Designing an antibody against a Rhizobiaceae DUF982 protein

An arginine at the end of a helix, flanked by a leucine and a histidine, marks this site on a DUF982 domain-containing protein from Rhizobiaceae. The binder is an antibody Fv. The structures and binding effects below, however plausible, are computed predictions rather than measurements.

Target, possibly one domain of the protein: MDPRYWSSCVHLRVPPNRLRKVRSTLQAAECLSEWPAAPGEAHLHAVRMCHAVLRHGAPRGVARDAFVLAAKEADIYMERRRRRRAN

Starting antibody: VH: EVQLVESGGGLVQPGGSLRLSCAASGFTYDNDSAHWVRQAPGKGLEWVAYIYYGTGNKYYADSVKGRFTISADTSKNTAYLQMNSLRAEDTAVYYCARDAPDEETDNSWIAYWGQGTLVTVSS VL: DIQMTQSPSSLSASVGDRVTITCRASQSIISYLAWYQQKPGKAPKLLIYSASTLQSGVPSRFSGSRSGTDFTLTISSLQPEDFATYYCQQHIILPYTFGQGTKVEIK

Predicted structure:
Amino acid sequence: MDPRYWSSCVHLRVPPNRLRKVRSTLQAAECLSEWPAAPGEAHLHAVRMCHAVLRHGAPRGVARDAFVLAAKEADIYMERRRRRRAN
Amino acid sequence: EVQLVESGGGLVQPGGSLRLSCAASGFTYDNDSAHWVRQAPGKGLEWVAYIYYGTGNKYYADSVKGRFTISADTSKNTAYLQMNSLRAEDTAVYYCARDAPDEETDNSWIAYWGQGTLVTVSS
Amino acid sequence: DIQMTQSPSSLSASVGDRVTITCRASQSIISYLAWYQQKPGKAPKLLIYSASTLQSGVPSRFSGSRSGTDFTLTISSLQPEDFATYYCQQHIILPYTFGQGTKVEIK
Repeated sequence: MDPRYWSSCVHLRVPPNRLRKVRSTLQAAECLSEWPAAPGEAHLHAVRMCHAVLRHGAPRGVARDAFVLAAKEADIYMERRRRRRAN
Repeated sequence: EVQLVESGGGLVQPGGSLRLSCAASGFTYDNDSAHWVRQAPGKGLEWVAYIYYGTGNKYYADSVKGRFTISADTSKNTAYLQMNSLRAEDTAVYYCARDAPDEETDNSWIAYWGQGTLVTVSS
Repeated sequence: DIQMTQSPSSLSASVGDRVTITCRASQSIISYLAWYQQKPGKAPKLLIYSASTLQSGVPSRFSGSRSGTDFTLTISSLQPEDFATYYCQQHIILPYTFGQGTKVEIK
């Protein structure tokens, strides 16, 4: 696995019907640059954290966590598991 | 006024060593980064090394890994490039360069360049 | 590593011409692209960062644009002081990489 990839991806539902799987800090920065909602405080924080990871050696997890918060702020975040399986 | 002055270049035989210095003025150290960029005679620009002053994080081009070391002394506003095991292909003008960060987003780009110092590696 | 490919490698132009130089990234760099001007014997000078933002003190005849991974530097009316070599450079991720340069010469 390329070490620049997150161990756990982030799933988005981007209106109108686009599903997206985000697996890295660079992919997250791409999404943030084409954001489907008005940018808020979590969006700016995610942008800053992506830069910290891409250039300054911050752990990639700080960008992932910030991106999840930005996705929740924009109401496009999808829970990783949507339902439990019955045995 | 932002100024960068390189020094330490010269003529050296293959296998030799040199230490380049870059004295800086007009900078703050928060979110500050230094680069070395080289240019062989008649050729294009090649990025060589990077240091982020906030964490001391360092990166090198593959062509110099294991031979070159970037460092900084913030008390002297000076960055360094220690060059060991020099080869003929290391002959170039070496530029010190610094970022201009966007304080809001922490985006950054190389904005400031020194005048360069010539390193010639020749028998 | 992200490779930056400039086109053309050289061009000849007259004062007053509109000049266009292109740069293509091997993968997405969003808008994190800078343009530099270099005259013989001098250090590079920043013209544009973030694909289209003009550096302070740079004449307005310079502009930059992006379409996907393709980036363009335009000089709307070439002046005598604009004969130089131009480099693009991605500033998204280390290692930073430059295009090979475009030499703009007097016709």

Heavy-chain residues carry the prefix H:, light-chain residues L:, and target residues none. Numbering is sequential along each chain, not by an antibody scheme. Each variant is made from and compared with the parent, the best design so far.

Q: H:N107 packs on H51 and hydrogen-bonds to it and to R55, the arginine above. H:Y59 grazes R55, and L:I92 rests on L26 and L54. What do H:Y59W, H:N107Q and L:I92L do together?

A: The calculation strongly disfavors them and finds no reliable pose. The longer glutamine may misalign the hydrogen bonds, but any of the three could be responsible.

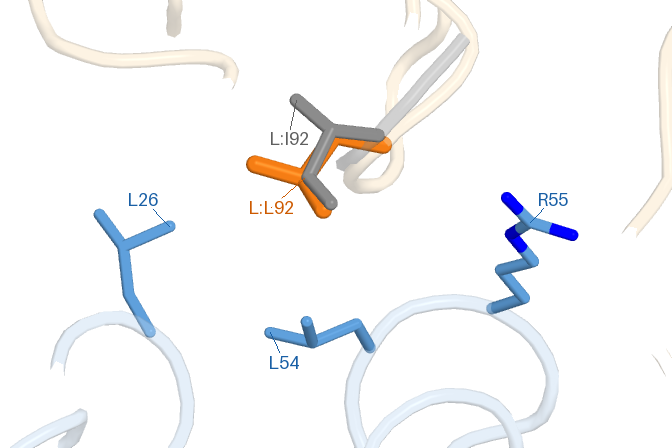
L:I92L near L26, L54 and R55, with the old side chain gray, the new one orange and target residues blue. Only one of the repeated predictions is pictured each time, with dashes for its possible hydrogen bonds; a bond that most other predictions lack is treated as absent in the text.

Q: L:S28 hydrogen-bonds to E30, L:Y32 bonds to H51 and packs on H51 and R55, and L:L94 brushes L54 and R55. How do L:S28K, L:Y32D and L:L94V fare?

A: They bring a large predicted loss, with no dependable placement. Aspartate may be too short to replace the tyrosine ring against H51.

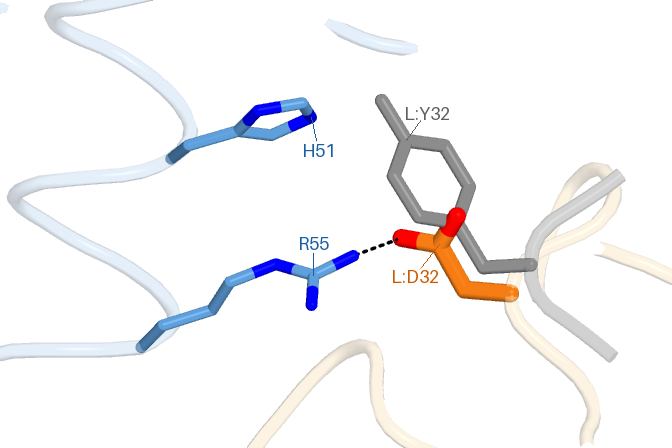
L:Y32D with H51 and R55.

Q: What about L:S28I alone, at the CDR-L1 serine bonded to E30?

A: It is expected to hurt. Isoleucine packs on L26 and E30, but that apparently does not repay the lost hydrogen bond to the carboxylate.

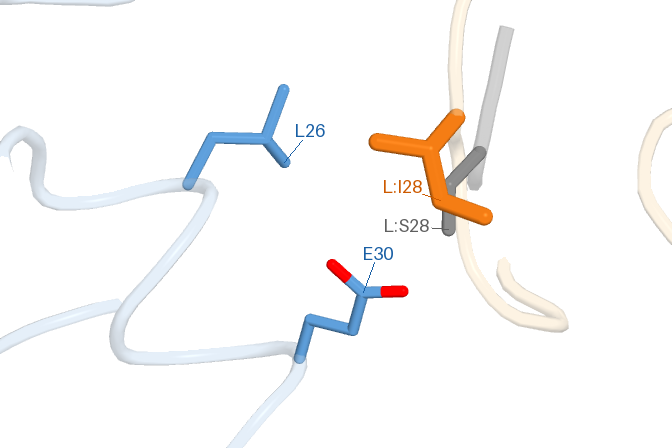
L:S28I with L26 and E30.

Q: Also in CDR-L1, L:I30 lies against A29 and E30, and L:Y32 against H51 and R55. What follows from L:I30L with L:Y32F?

A: By the model, this variant is far less likely to bind, and its pose is uncertain. Phenylalanine lacks the hydroxyl for bonding to H51, and leucine branches differently; either could matter.

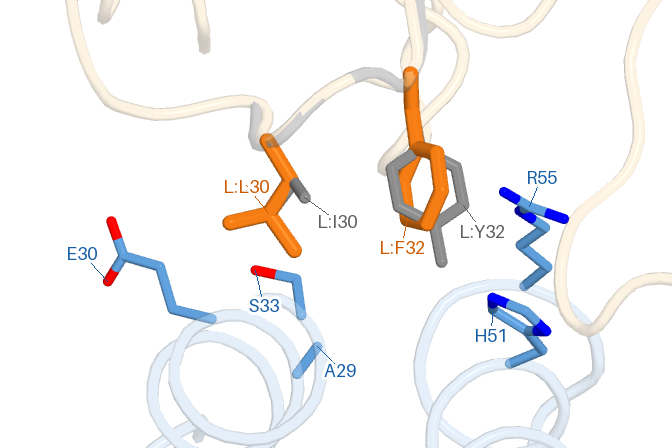
L:I30L and L:Y32F laid onto the parent's pose, near A29, E30, H51 and R55.

Q: In CDR-H3, H:T105 packs on V47 and makes a backbone hydrogen bond to H51. What does H:T105L do?

A: It is predicted to destabilize the complex greatly, and no clear pose emerges. Leucine's particular shape may fit poorly here, though the contacts cannot show why.

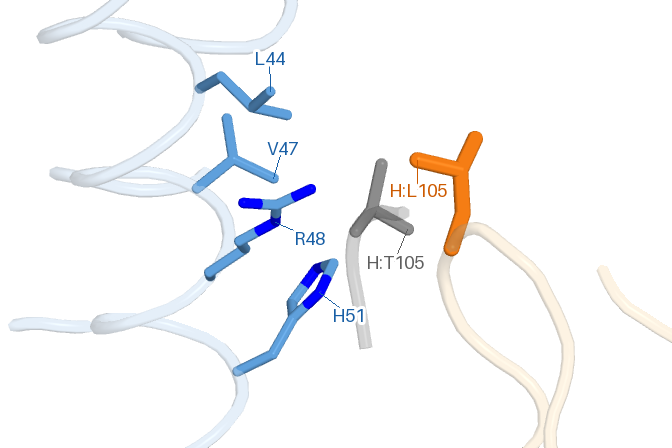
H:T105L with L44, V47, R48 and H51.

Q: H:Y50 hydrogen-bonds to the R55 backbone, L:S28 bonds to E30, and L:Y96 just reaches R55. How does the combination of H:Y50F, L:S28F and L:Y96S compare?

A: The predicted loss is large, and the antibody cannot be placed reliably. Removing two hydrogen-bonding hydroxyls is a plausible cause.

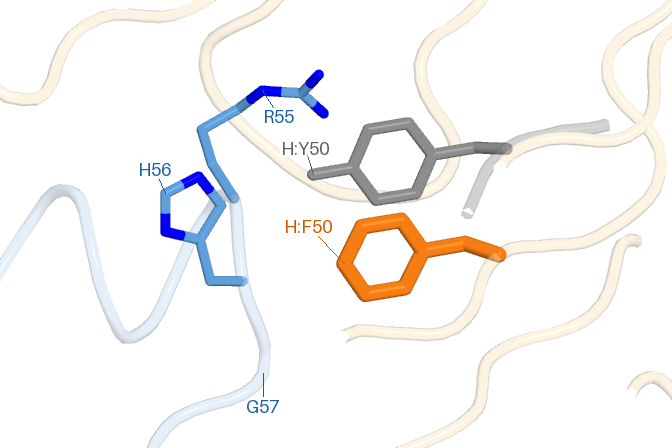
H:Y50F with R55, H56 and G57.

Q: H:E104 packs on L44 and bonds through its backbone to R48, H:D106 forms a salt bridge with R48, and L:L94 grazes L54 and R55. What comes of H:E104L, H:D106G and L:L94Q?

A: The calculation favors this variant, which becomes the parent. H:L104 keeps both contacts, while H:G106 gives up the salt bridge and only skims H51 and R55, and L:Q94 skims L54. R55 loses hydrogen bonds from H:Y50 and H:N107 but gains a salt bridge with H:D99 and a backbone bond with H:S108. L:I30 now also reaches L26. Leucine probably suits the nonpolar L44, and glycine may let the loop resettle, but their shares cannot be separated.

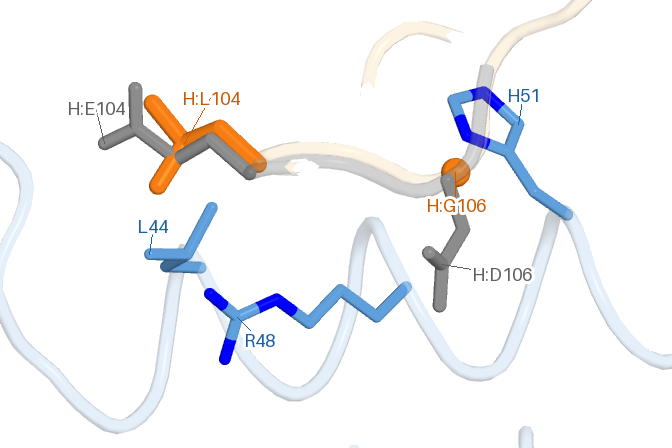
H:E104L and H:D106G with L44, R48 and H51.

Q: H:Y52 in CDR-H2 packs on H56, and L:S28 still bonds to E30. What happens with H:Y52D and L:S28I?

A: The pair is expected to hurt badly, leaving no trustworthy pose. L:S28I was already a predicted loss alone, and taking the ring away from H56 may add to it.

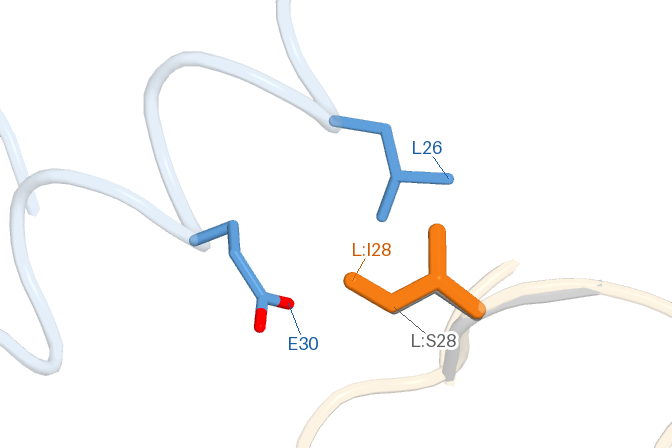
L:S28I laid onto the parent's pose, near L26 and E30.

Q: H:Y52 meets H56, the H:S108 backbone bonds to R55, and L:I93 packs on R4 and L54. What do H:Y52R, H:S108Y and L:I93M give?

A: They give a variant far less likely to bind, by the model, with no settled pose. Arginine may be unwelcome near this basic patch, or tyrosine may crowd R55.

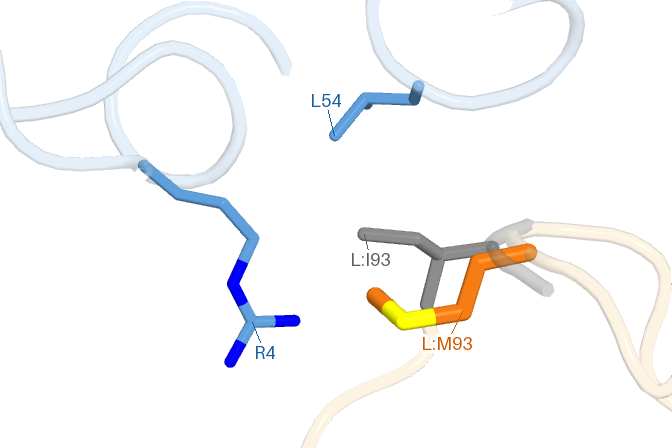
L:I93M with R4 and L54.

Q: H:A100 in CDR-H3 has no lasting contact with the target. What is the effect of H:A100G?

A: The calculation heavily disfavors it and cannot place the antibody with confidence. Contacts do not explain this; perhaps glycine here loosens the loop.

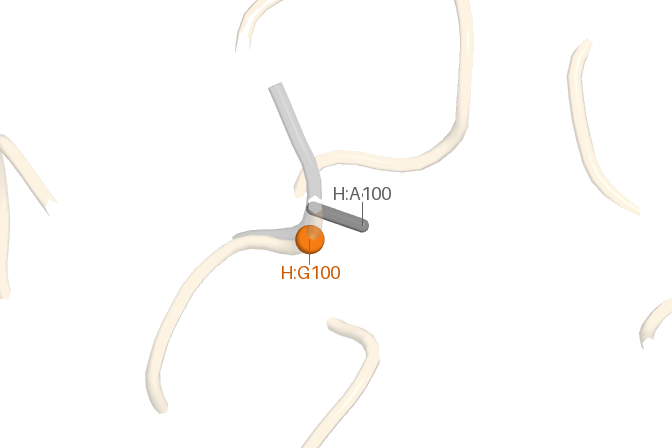
H:A100G, with no target residue close enough to draw.

Q: In CDR-L3, L:I92 packs on L54, and L:I93 on L54 and R4. How do L:I92E and L:I93T fare?

A: A large predicted loss follows, without a credible pose. More polar side chains probably cover the nonpolar L54 poorly.

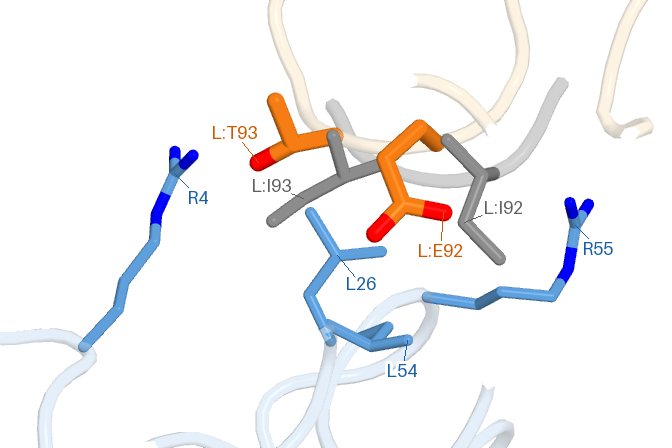
L:I92E and L:I93T laid onto the parent's pose, near R4, L26, L54 and R55.

Q: H:Y50 now hydrogen-bonds to H56, H:L104 contacts L44 and R48, and L:Y32 packs on and bonds to H51. What about H:Y50H, H:L104D and L:Y32T?

A: They are predicted to destabilize the complex severely, and the pose becomes unclear. All three shorten contacting side chains, and aspartate brings charge beside L44, so several causes are possible.

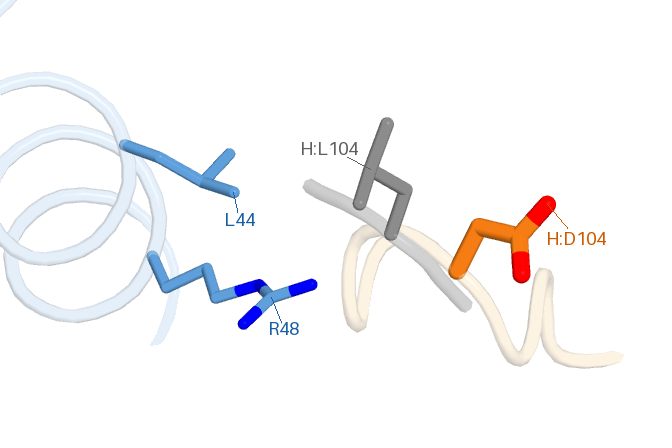
H:L104D with L44 and R48.

Q: L:I30 rests on L26, A29 and E30, while the L:H91 backbone bonds to R55. What do L:I30M and L:H91D do?

A: They are expected to hurt greatly, and no reliable arrangement is found. Methionine may fit less snugly, or aspartate may disturb the loop that holds R55.

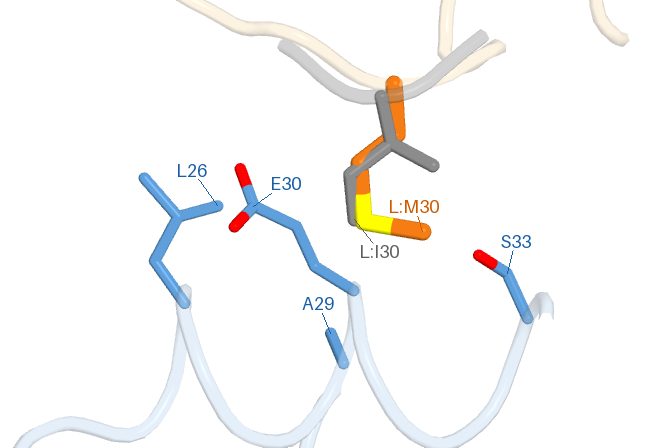
L:I30M with L26, A29, E30 and S33.

Q: H:L104 touches L44 and R48, H:S108 bonds to R55, and L:I30 covers L26, A29 and E30. How do H:L104Y, H:S108D and L:I30E compare?

A: This variant is strongly disfavored by the calculation and has no convincing pose. Repulsion between the new glutamate and E30 is one candidate reason.

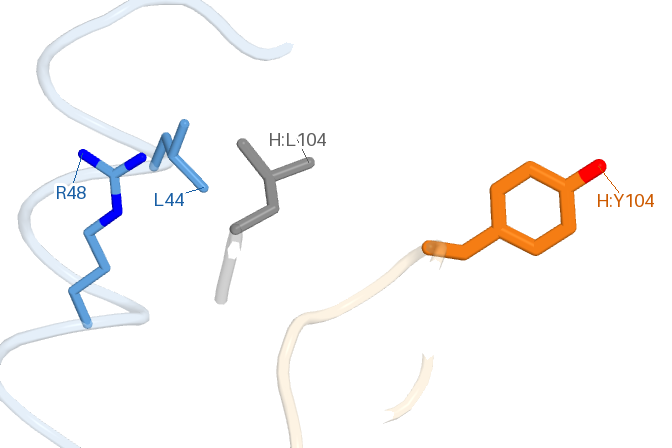
H:L104Y laid onto the parent's pose, near L44 and R48.

Q: L:I93 packs on R4 and L54. What does L:I93M do by itself?

A: It is a predicted gain and is carried forward. Methionine keeps L54 and trades R4 for L26, so its flexible, nonpolar chain probably bridges the two leucines. The earlier loss in a variant containing it therefore likely came from H:Y52R, H:S108Y or both.

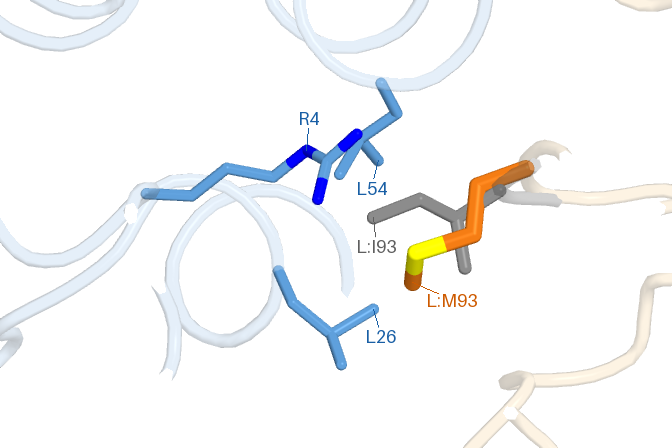
L:I93M with R4, L26 and L54.

Q: H:T105 now makes just its backbone bond to H51. What follows from H:T105W?

A: Predicted binding is about the same, so the parent stays. Tryptophan keeps that bond and packs on L44 and R48, but H:L104 loses both of those residues and bonds to H51 instead. H:D99 aside, the other shifts are that H:N107 packs on R55 and L:I30 leaves L26. The gains and losses seem to cancel, and bulk alone is unlikely to explain the earlier leucine result.

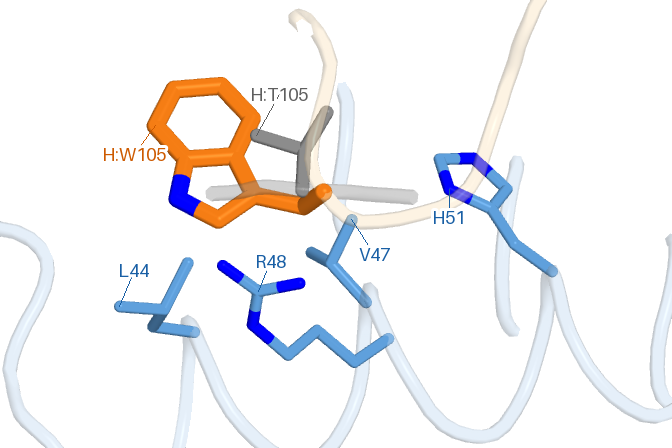
H:T105W with L44, V47, R48 and H51.

Q: H:P101 makes no steady contact, while H:N107 packs on H51, bonds to it through the backbone and again hydrogen-bonds to R55. What comes of H:P101I with H:N107D?

A: The pair is predicted to stabilize the complex, and this variant becomes the parent. H:D107 keeps the H51 contacts and forms a salt bridge with R55. Adding charge without adding length is the likely benefit, though H:I101, still without steady contact, may influence the loop's shape.

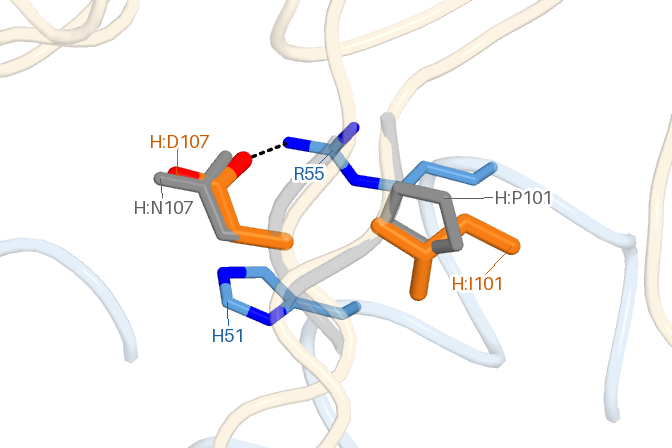
H:N107D and H:P101I with H51 and R55.

Q: L:S28 bonds to E30, and L:Y32 packs on and bonds to H51. What do L:S28P and L:Y32W do?

A: The model makes this variant far less likely to bind. Proline only brushes L26, and tryptophan packs on L54 instead of H51. H:I101 and H:G106 pick up H51 and L:I92 reaches L26, but H:L104 loses L44 and R48, and H:T105 loses its H51 bond. Losing both CDR-L1 hydrogen bonds probably shifts the whole fit.

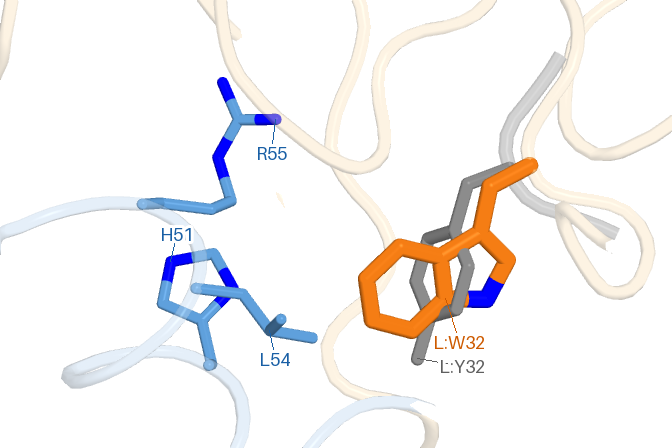
L:Y32W with H51, L54 and R55.

The best design carries H:P101I, H:E104L, H:D106G, H:N107D, L:I93M and L:L94Q. The calculation favors it far above the start and models its interface confidently.

Final antibody: VH: EVQLVESGGGLVQPGGSLRLSCAASGFTYDNDSAHWVRQAPGKGLEWVAYIYYGTGNKYYADSVKGRFTISADTSKNTAYLQMNSLRAEDTAVYYCARDAIDELTGDSWIAYWGQGTLVTVSS VL: DIQMTQSPSSLSASVGDRVTITCRASQSIISYLAWYQQKPGKAPKLLIYSASTLQSGVPSRFSGSRSGTDFTLTISSLQPEDFATYYCQQHIMQPYTFGQGTKVEIK

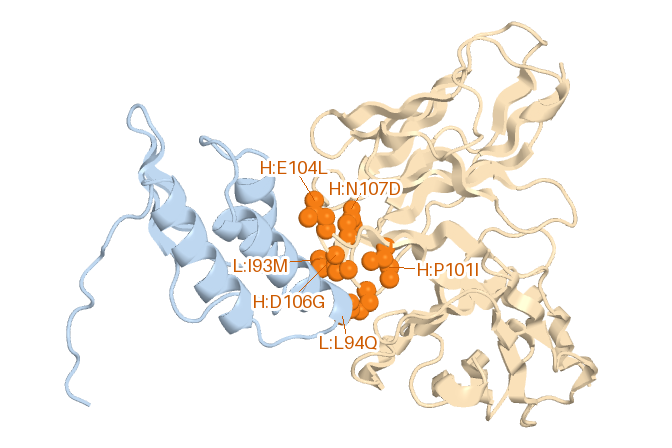
The final complex, with the target pale blue, the antibody pale orange and side chains that differ from the start as orange spheres.

The predictions favor a binder that surrounds R55 and H51. R55 takes a short acidic side chain at H:107 and hydrogen bonds from H:S108 and the L:H91 backbone. H51 takes a tyrosine at L:32 and backbone bonds from H:105 and H:107. Nonpolar side chains suit the target's leucines: H:L104 on L44, L:I30 on L26, L:I92 on L54, and L:M93 across L26 and L54. At the edges, E30 pairs with a small hydroxyl at L:28 and with L:R66 in the framework, while H56 meets H:Y50, H:Y52, H:N57 and H:Y59.

The predictions argue against isoleucine at L:28, leucine at H:105 and glycine at H:100, each tested alone. With less certainty, because the replacements came in groups, they also disfavor changing L:Y32, removing the ring at H:52, or placing acidic side chains against the target's leucines.